Client: The target is a cupin domain-containing protein from Betaproteobacteria: MKPLIAAAAMALSVLEPAGAAEPDLQITRAGTRAVNVAPAQTFTGNVTVEMLYTPVGTERASAGTVRFSPGARTAWHSHPLGQTLIVTAGIGRIQRWGGPVEEIRVGDVVHIPPNTKHWHGAAPDSAMTHIAITEALNGTTAEWMERVTDAQYGATPARSSLRPSPDASRSPPPNEMTAC

The starting nanobody, numbered sequentially along its chain, is: QVQLQESGGGTVQPGGSLKLSCSAAPESTFSIYILGWFRQAPGQEREFVAGIFTGGSIGYYADSVKGRFTISRDNAMNAVYLQMNSVKAEDTAVYYCAAATGPYSVRKREYYDYWGQGTQVTVSS

The two are predicted to dock like this:
């Protein structure tokens, strides 16, 4: 009998590799996940990242909660398979290269297309929290580029010029947390 | 700080096998999301060999080692391994273990935050 040959069919020696037969649910409880300070090389201002899940087995998706202090933001970057952001608290800003700065708010969902150079972060006077969902392409989820300058960050958001309501309380900081 | 320690280097004949190990001291202040192996031959840039996401089972490889090298992890031992089979003269290099705190790419050297001191692998007849 040649069980190792069957494993070689799996790639060198692991037959059980398809090891895709993990039937149990995996629950990571709120408050138990690590929170990392985001690196200053790729973020401006105070930012933390809490990974919600990373790929298991043959999966390629990951998700994290990212919390930006007021004025904080990413560097310019792209994702080879795109990224989805879900804003869960506060008021944010986002901009693709060559486009306007856009304001984003609780409940907004942003789809960033593959290989699209962009940045995102918090508004100047509000923190912002979002979930990011990203997929790996051949081991890569992101390509980081240059820092976002204060001039780029501070451009007038197009969303604020399109806000329709008598919004004197553009979700004042205290009230922005109601969705959380 | 994450401290990485390689072991298992040495001399091996062409066509032979060698297994490198890398252990990480348990530092609890943040999470490691990527573990990788790089190598540097004299006069060359440090180049990617293999990498893995810490929760995943898919190893990623440089084209020059695909089918010959295998990266794997041991969660209980907090360790990562590089099994080198069918080694060639061009595999002669110092091999470095590396770790990343961002989940951005297993392949890019600049995304790795912590590096071991390296272990020499020499392929000679």
């Amino acid at each position: 009998m040649k069980p190792l040959i069957a494993a070689a069919a799996m790639a060198l020696s692991v037959l059980e590799p398809a090891g895709a037969a993990e039937p149990d649910l995996q629950i990571t409880r709120a408050g138990t996940r690590a929170v990392n300070v985001a690196p200053a090389q790729t973020f401006t201002g105070n930012v933390t990242v809490e990974m919600l899940y990373t790929p298991v087995g043959t999966e390629r998706a990951s998700a994290g909660t990212v919390r930006f202090s007021p004025g904080a933001r990413t560097a310019w970057h792209s994702h080879p398979l795109g990224q989805t952001l879900i804003v869960t608290a506060g008021i944010g800003r986002i901009q693709r290269w060559g486009g306007p700065v856009e304001e984003i708010r609780v409940g907004d969902v942003v789809h960033i297309p593959p290989n699209t150079k962009h940045w995102h972060g918090a508004a100047p006077d509000s923190a912002m929290t979002h979930i990011a969902i990203t997929e790996a392409l051949n081991g890569t989820t992101a390509e980081w580029m240059e820092r976002v300058t204060d001039a780029q960050y501070g451009a007038t958001p197009a969303r604020s010029s399109l806000r329709p309501s008598p919004d004197a309380s553009r979700s004042p900081p205290p009230n922005e947390m109601t969705a959380c | 700080q994450v401290q990485l320690q390689e072991s298992g280097g040495g001399t091996v004949q062409p066509g032979g096998s060698l297994k490198l190990s890398c252990s990480a001291a348990p530092e609890s202040t943040f999470s490691i999301y990527i573990l990788g192996w790089f190598r540097q031959a004299p006069g060359q840039e440090r180049e990617f060999v293999a990498g893995i996401f810490t929760g995943g089972s898919i190893g990623y490889y440089a084209d020059s080692v695909k089918g010959r090298f295998t990266i794997s992890r041991d969660n209980a031992m907090n360790a990562v391994y590089l099994q080198m089979n069918s080694v060639k003269a061009e595999d002669t290099a110092v091999y470095y273990c590396a770790a990343a705190t961002g989940p951005y790419s297993v392949r890019k050297r600049e995304y790795y935050d912590y590096w071991g001191q390296g272990t020499q692998v020499t392929v000679s007849s």

Consultant: All structures and outcomes here are model predictions, with no experimental measurement behind them.

Client: In the binder, Y60 in CDR2 rests against target N138 and G139. Y104 in CDR3 packs on target A142 and W144, with backbone hydrogen bonds to T141 and A142. Is Y60→R/Y104→R an upgrade?

Consultant: No, it's a large predicted downgrade, with no reliable binding pose. Flexible, charged arginines may be poor substitutes for flat rings here, though the two effects can't be separated.

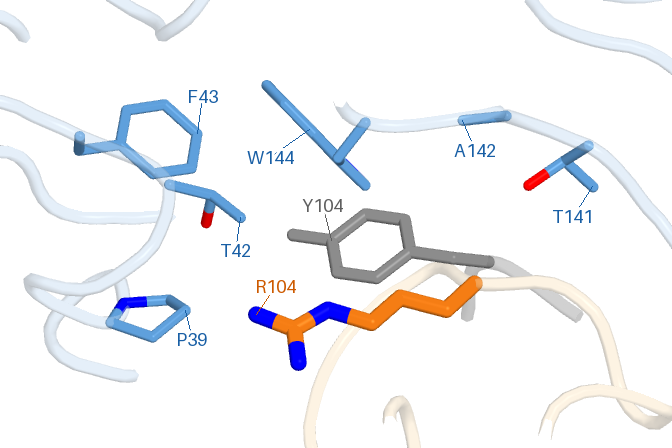
Y104→R overlaid on the earlier pose near target A142 and W144, with the old side chain gray, the new one orange and the target blue. Each close-up shows one of several predicted models, with close polar atoms joined by dashes; the text goes by what most predictions agree on, which may be fewer bonds.

Client: Say we engineer G56→N/Y104→V, changing that same tyrosine and a CDR2 glycine whose backbone bonds to target P55. Gain, loss, or no real change?

Consultant: A large predicted loss, and the placement becomes uncertain. Valine may be too short to cover target W144, or the loop may need glycine's flexibility.

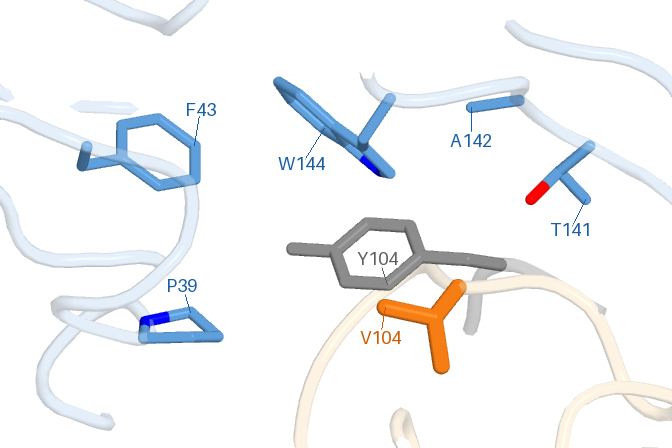
Y104→V near target T141, A142 and W144.

Client: Binder R107 hydrogen-bonds to target N138, while binder Y111 packs on target W144 and bonds to its backbone. Does Y60→S/Y104→L/R107→L/Y111→K reduce affinity?

Consultant: Yes, predicted affinity falls sharply, and no dependable complex emerges. Removing aromatic rings and arginine's hydrogen bonding together probably strips away too much, so I can't single out a mutation.

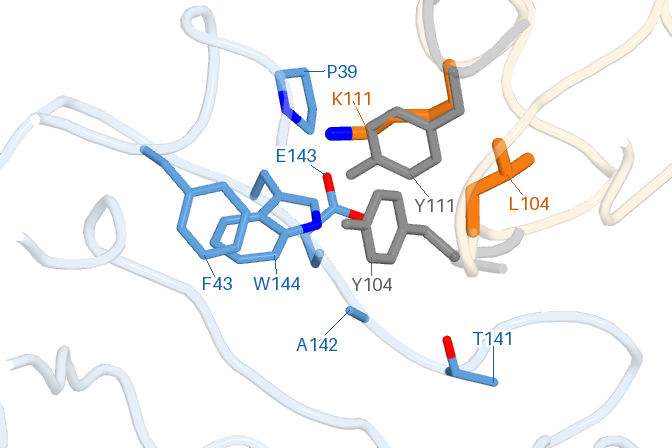
Y104→L and Y111→K overlaid on the earlier pose near target A142, E143 and W144.

Client: Binder T29 and T101 graze target N36, binder S57 hydrogen-bonds to target G57, and binder S105 to target T140. Would T29→M/S57→T/T101→L/S105→Y bind weaker or stronger?

Consultant: Much weaker, the prediction says, with no trustworthy pose. Every replacement is larger, so crowding is plausible, perhaps where tyrosine replaces the small serine beside target T140.

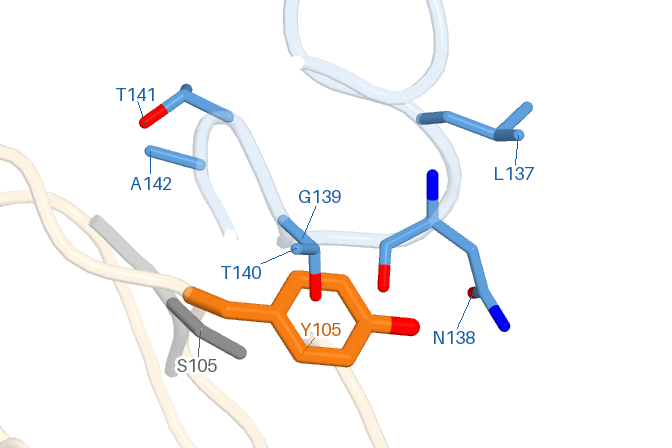
S105→Y overlaid on the earlier pose near target G139, T140 and T141.

Client: I'm deciding whether to order Y33→Q/G55→R/Y60→W/Y111→H. Besides the tyrosines at 60 and 111, it changes CDR1's Y33, which packs on target M51 and T54, and binder G55, which brushes target residues 54 to 57. Better or worse?

Consultant: Far worse in the prediction, and the binder finds no convincing position. Replacing these tyrosines may disrupt several packing surfaces at once. The starting sequence remains the best design so far.

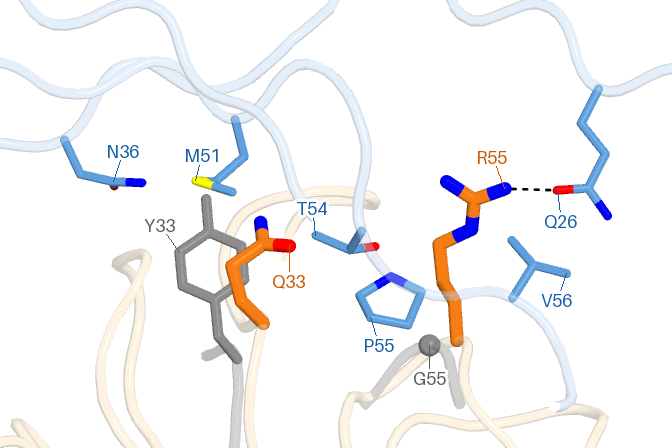
G55→R and Y33→Q near target Q26, M51, T54 and V56.

Client: Binder S28 has no steady contact, F30 grazes target N36, and S31 bonds to N36 through its backbone. What happens with S28→T/F30→L/S31→A/Y104→W, which also changes the tyrosine against target W144?

Consultant: Predicted binding goes up, and all four mutations carry forward. Binder W104 keeps the tyrosine's contacts and also reaches target P39 and F43, so its larger ring probably fills that hydrophobic patch better. Binder L30 now packs on target N36, A31 keeps the backbone bond, and T28 stays clear. The credit can't go to tryptophan alone.

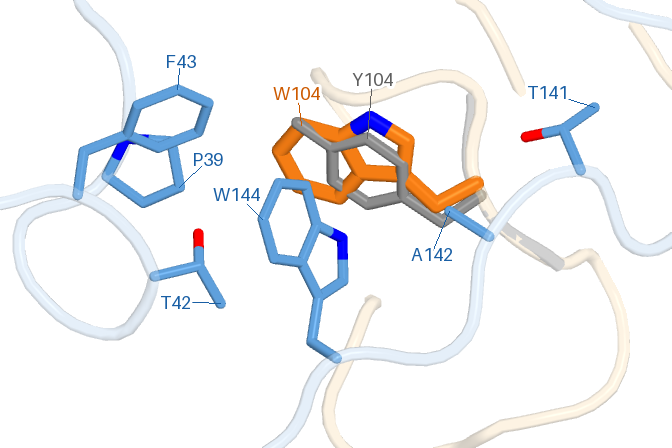
Y104→W among target P39, F43, A142 and W144.

Client: Binder G55 now makes a backbone hydrogen bond with target G57. Is G55→E an upgrade over the best design so far?

Consultant: No, it's a predicted sideways move, so glycine stays. Glutamate keeps the bond and leans on target V56. There seems to be room for a side chain, but this one's charge gains no partner.

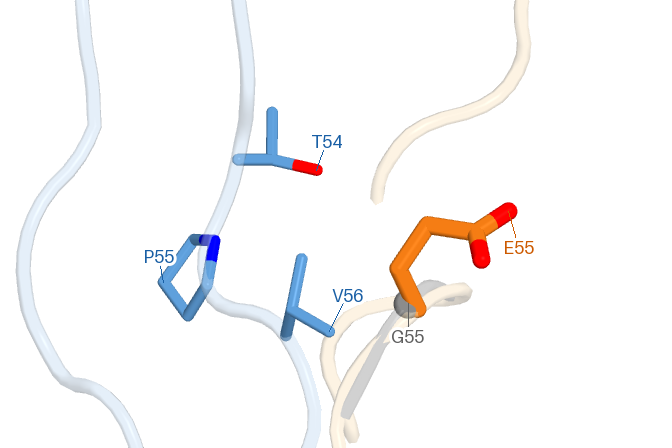
G55→E beside target T54, P55 and V56.

Client: Say we introduce Y33→S/V106→L. Binder Y33 covers target M51 and T54, while binder V106 packs on target G139 and pairs with its backbone. Gain, loss, or no real change?

Consultant: A large predicted loss, with a shifted pose. Leucine preserves valine's contacts, but serine hardly reaches M51 or T54. Binder F53 also loses its packing on target G139, T101 its bond to target N36, and W104 its packing on target A142. The missing ring is the likelier cause, though it isn't isolated.

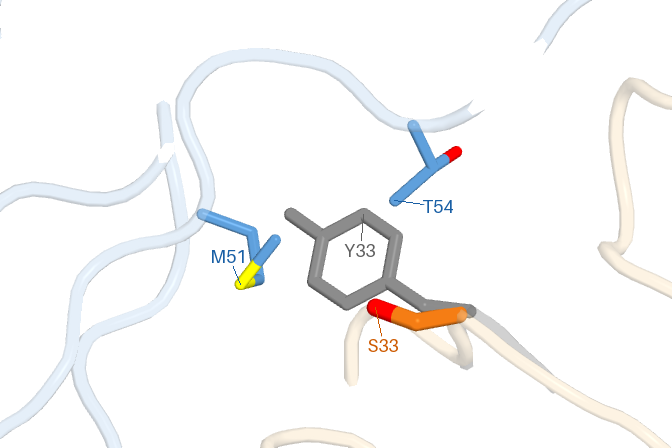
Y33→S near target M51 and T54, with the old binder overlaid on the new pose.

Client: Binder T29 just brushes target A34, and binder G55 has its backbone bond to target G57. Does T29→G/G55→R reduce affinity?

Consultant: No, it raises predicted affinity, and both mutations are kept. Binder R55 retains the backbone bond, packs on target V56 and hydrogen-bonds to target Q26, while binder G29 only skims target A34 to N36. Arginine's long reach and hydrogen-bond donors may explain the gain, though glycine could contribute. The earlier candidate containing R55 may have suffered from its other mutations.

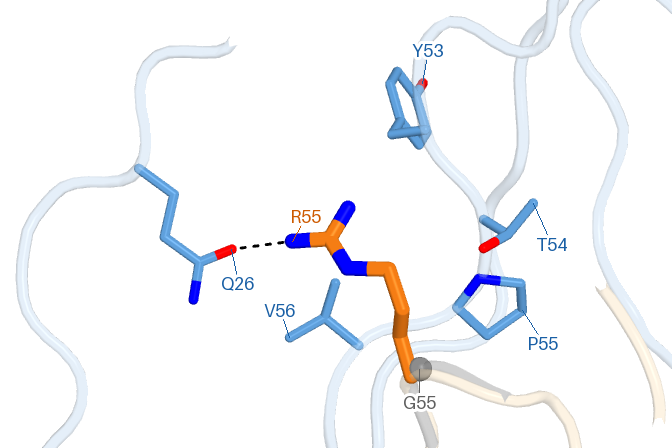
G55→R near target Q26, P55 and V56.

Client: With that arginine touching target Q26, V56 and G57, would R55→W bind weaker or stronger than the best design so far?

Consultant: Weaker, by prediction. Tryptophan gives up those contacts to lie on target T54 and P55. Binder Y33 loses its packing on T54, and binder F53 and G56 lose their contacts with P55. The rigid ring seems to displace its neighbours.

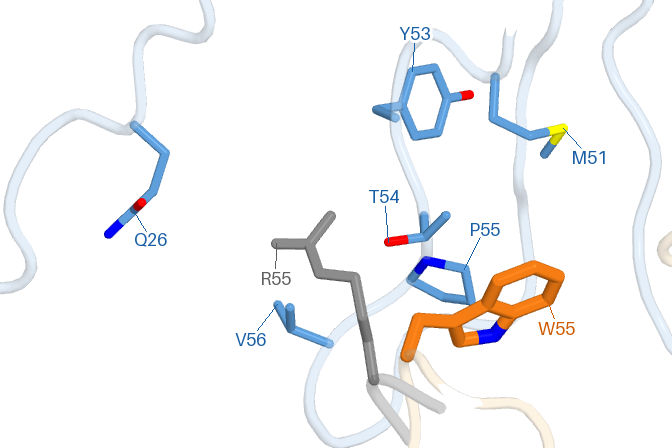
R55→W near target Q26, T54, P55 and V56.

Client: I'm considering ordering I32→V, at a CDR1 position with no steady target contact. Better or worse?

Consultant: Neither; predicted binding is about the same, and isoleucine stays. Valine doesn't engage the target either, so trimming a carbon probably leaves the interface undisturbed.

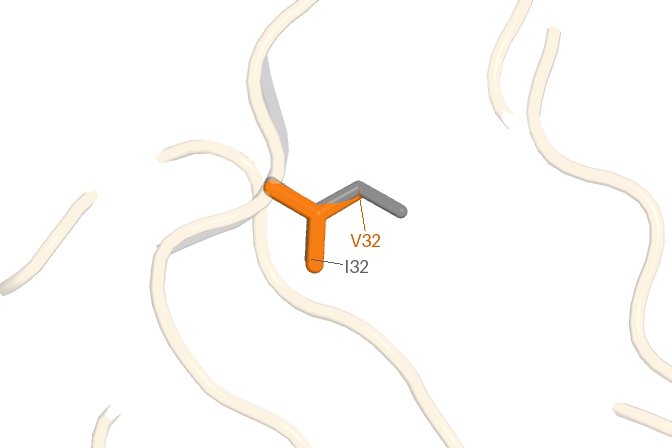
I32→V, with no target residue close enough to draw.

Client: Binder T101 in CDR3 hydrogen-bonds to target N36 through its backbone. What happens with T101→V?

Consultant: Predicted binding stays put, so threonine remains. Valine has a similar shape and keeps the backbone bond, which suggests the hydroxyl adds little.

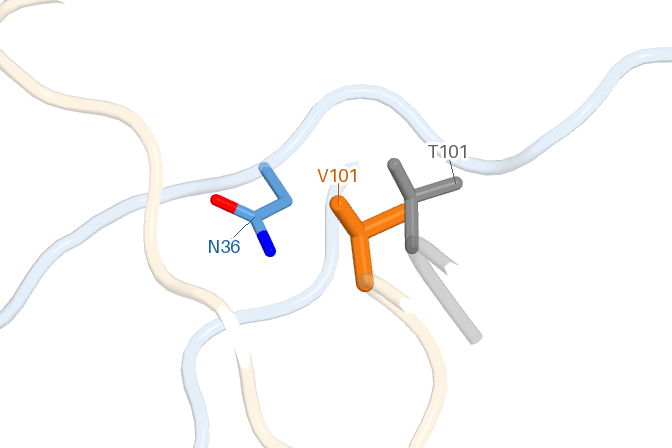
T101→V beside target N36.

Client: Next door, binder G102 has no lasting contact with the target. Is G102→M an upgrade?

Consultant: Yes, it's a predicted upgrade, and it joins the best design so far. Methionine packs on target A38, P39 and V49. Its flexible, nonpolar chain probably covers hydrophobic surface that glycine leaves bare, next to the patch under binder W104. As a lone mutation, it can take the credit.

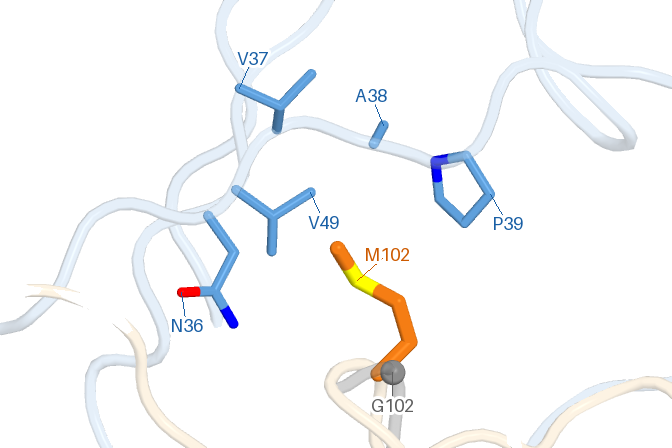
G102→M near target A38, P39 and V49.

Client: Say we make L35→M, at another binder position with no steady target contact. Gain, loss, or no real change?

Consultant: No real change is predicted, and leucine stays. This methionine doesn't engage the target, so it presumably has no new surface to bury there.

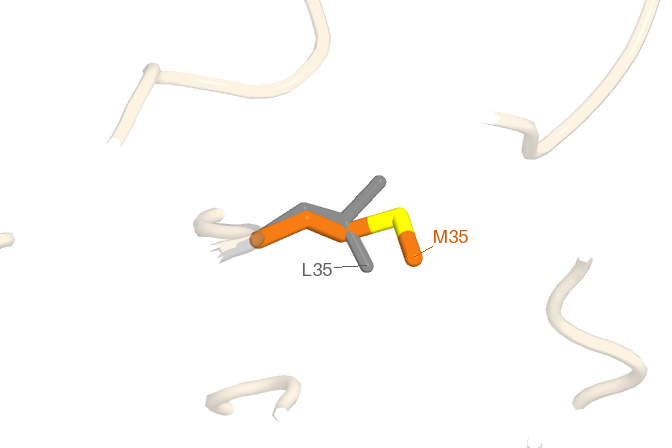
L35→M, with no target residue within drawing range.

Client: Binder L30 packs on target N36, and binder R55 reaches target Q26, V56 and G57. Does L30→F/R55→F reduce affinity?

Consultant: Yes, it reduces predicted affinity. Binder F30 still packs on N36, and M102 now does too. But binder F55 moves onto target T54 and P55, costing binder Y33, F53 and G56 the same contacts that tryptophan does. That repetition points to the ring at 55.

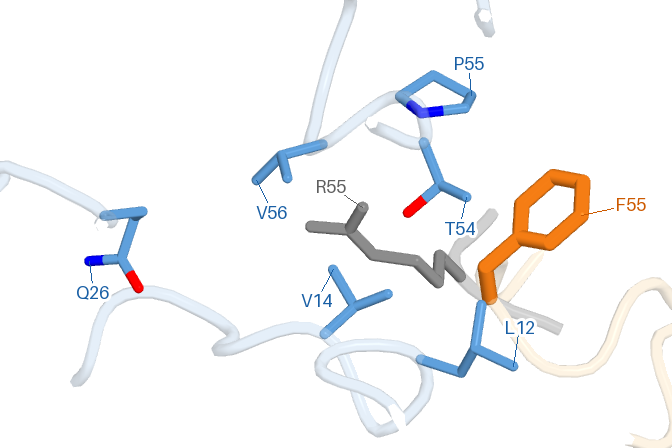
R55→F near target Q26, T54, P55 and V56.

Client: Binder G56 bonds to target P55, Y60 rests on target N138 and G139, M102 covers target A38, P39 and V49, and Y111 packs on and bonds to target W144. Would G56→R/Y60→H/M102→F/Y111→F bind weaker or stronger?

Consultant: Weaker is the prediction. Binder H60 and F102 keep the old packing, with F102 adding target N36. Binder F111 still lies on W144 but, lacking a hydroxyl, loses the hydrogen bond. CDR2 also changes partners: binder R56 and I58 now pair with target G57's backbone in place of binder R55 and S57, which gain contacts with target T54 and P55 respectively. Either the lost bond or this rearrangement could be responsible.

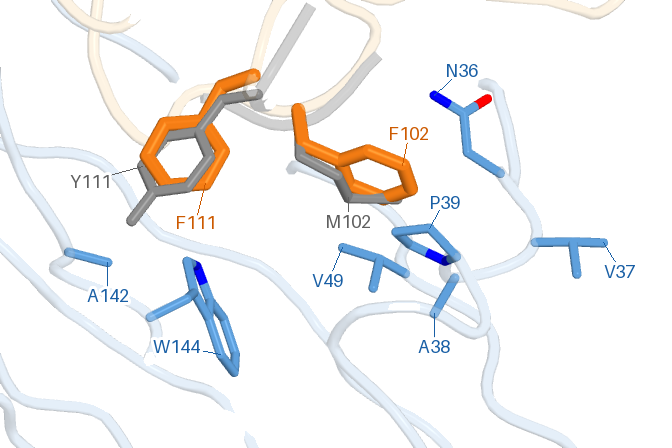
M102→F and Y111→F near target A38, P39, V49 and W144.

Client: Should I order W104→Q/S105→T? Binder W104 now packs on target P39, T42, F43, A142 and W144, and binder S105 packs on and bonds to target T140. Better or worse than the best design so far?

Consultant: Worse; predicted binding drops. Threonine keeps serine's contacts. Glutamine holds onto target T141 and W144, even hydrogen-bonding to the latter, but loses the remaining packing and the backbone bond to A142. Binder Y111 also loses its bond to W144. A polar chain probably can't replace the broad ring.

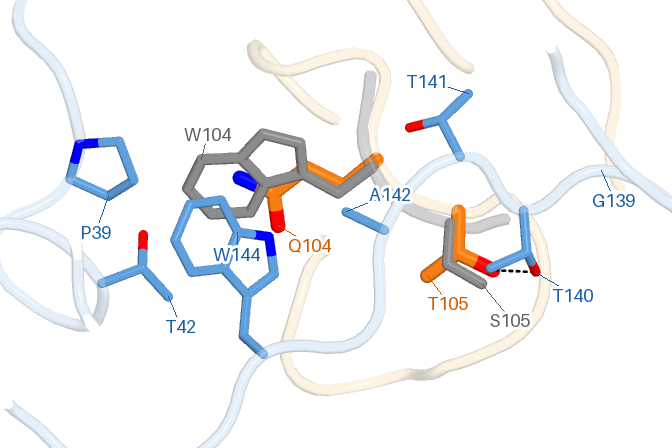
W104→Q and S105→T near target P39, T140, A142 and W144.

Client: Binder I58 in CDR2 packs on target T58. What happens with I58→V?

Consultant: Predicted binding holds level, so isoleucine stays. Valine still reaches T58, suggesting the extra carbon is dispensable.

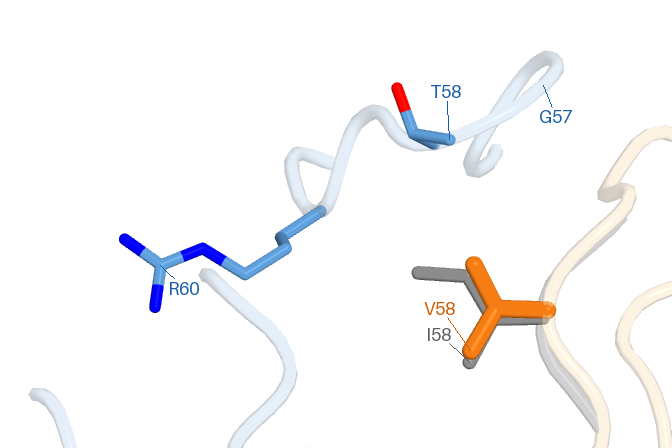
I58→V beside target G57 and T58.

Client: Which design is best overall?

Consultant: The one carrying S28→T/T29→G/F30→L/S31→A/G55→R/G102→M/Y104→W. It has a confidently modelled interface and far better predicted binding than the start: QVQLQESGGGTVQPGGSLKLSCSAAPETGLAIYILGWFRQAPGQEREFVAGIFTRGSIGYYADSVKGRFTISRDNAMNAVYLQMNSVKAEDTAVYYCAAATMPWSVRKREYYDYWGQGTQVTVSS

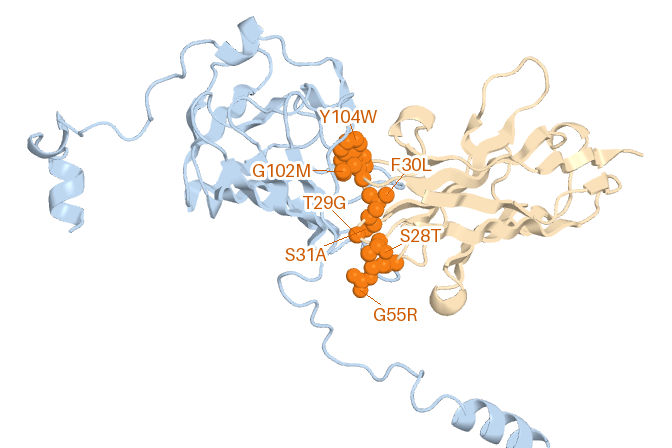
The whole final complex, with the target pale blue, the binder pale orange and the changed side chains as orange spheres.

Client: So what does this target want from a binder?

Consultant: In CDR3, the predictions favor broad hydrophobic coverage: tryptophan at binder 104 against target P39, F43 and W144, and methionine at 102 over target A38, P39 and V49. Binder residues 103 to 106 bond to the backbone-rich stretch from target G139 to A142. Alongside, the best design retains a small hydroxyl side chain at 105 for target T140, R107 for target N138, K108's salt bridge to target E143, and Y111 for target W144.

In CDR2, they favor a long, flexible hydrogen-bond donor at binder 55 reaching target Q26, with binder G56 and S57 paired to the backbone of target P55 and G57. They also favor keeping binder Y33 on target M51 and T54, and the aromatic F53 and Y60 near target G139. Conservative swaps at binder 32, 35, 58 and 101 change little.

They argue against aromatic rings at binder 55 and, less firmly because those mutations come in combinations, against shrinking Y33, replacing G56, or putting a nonaromatic residue at 104.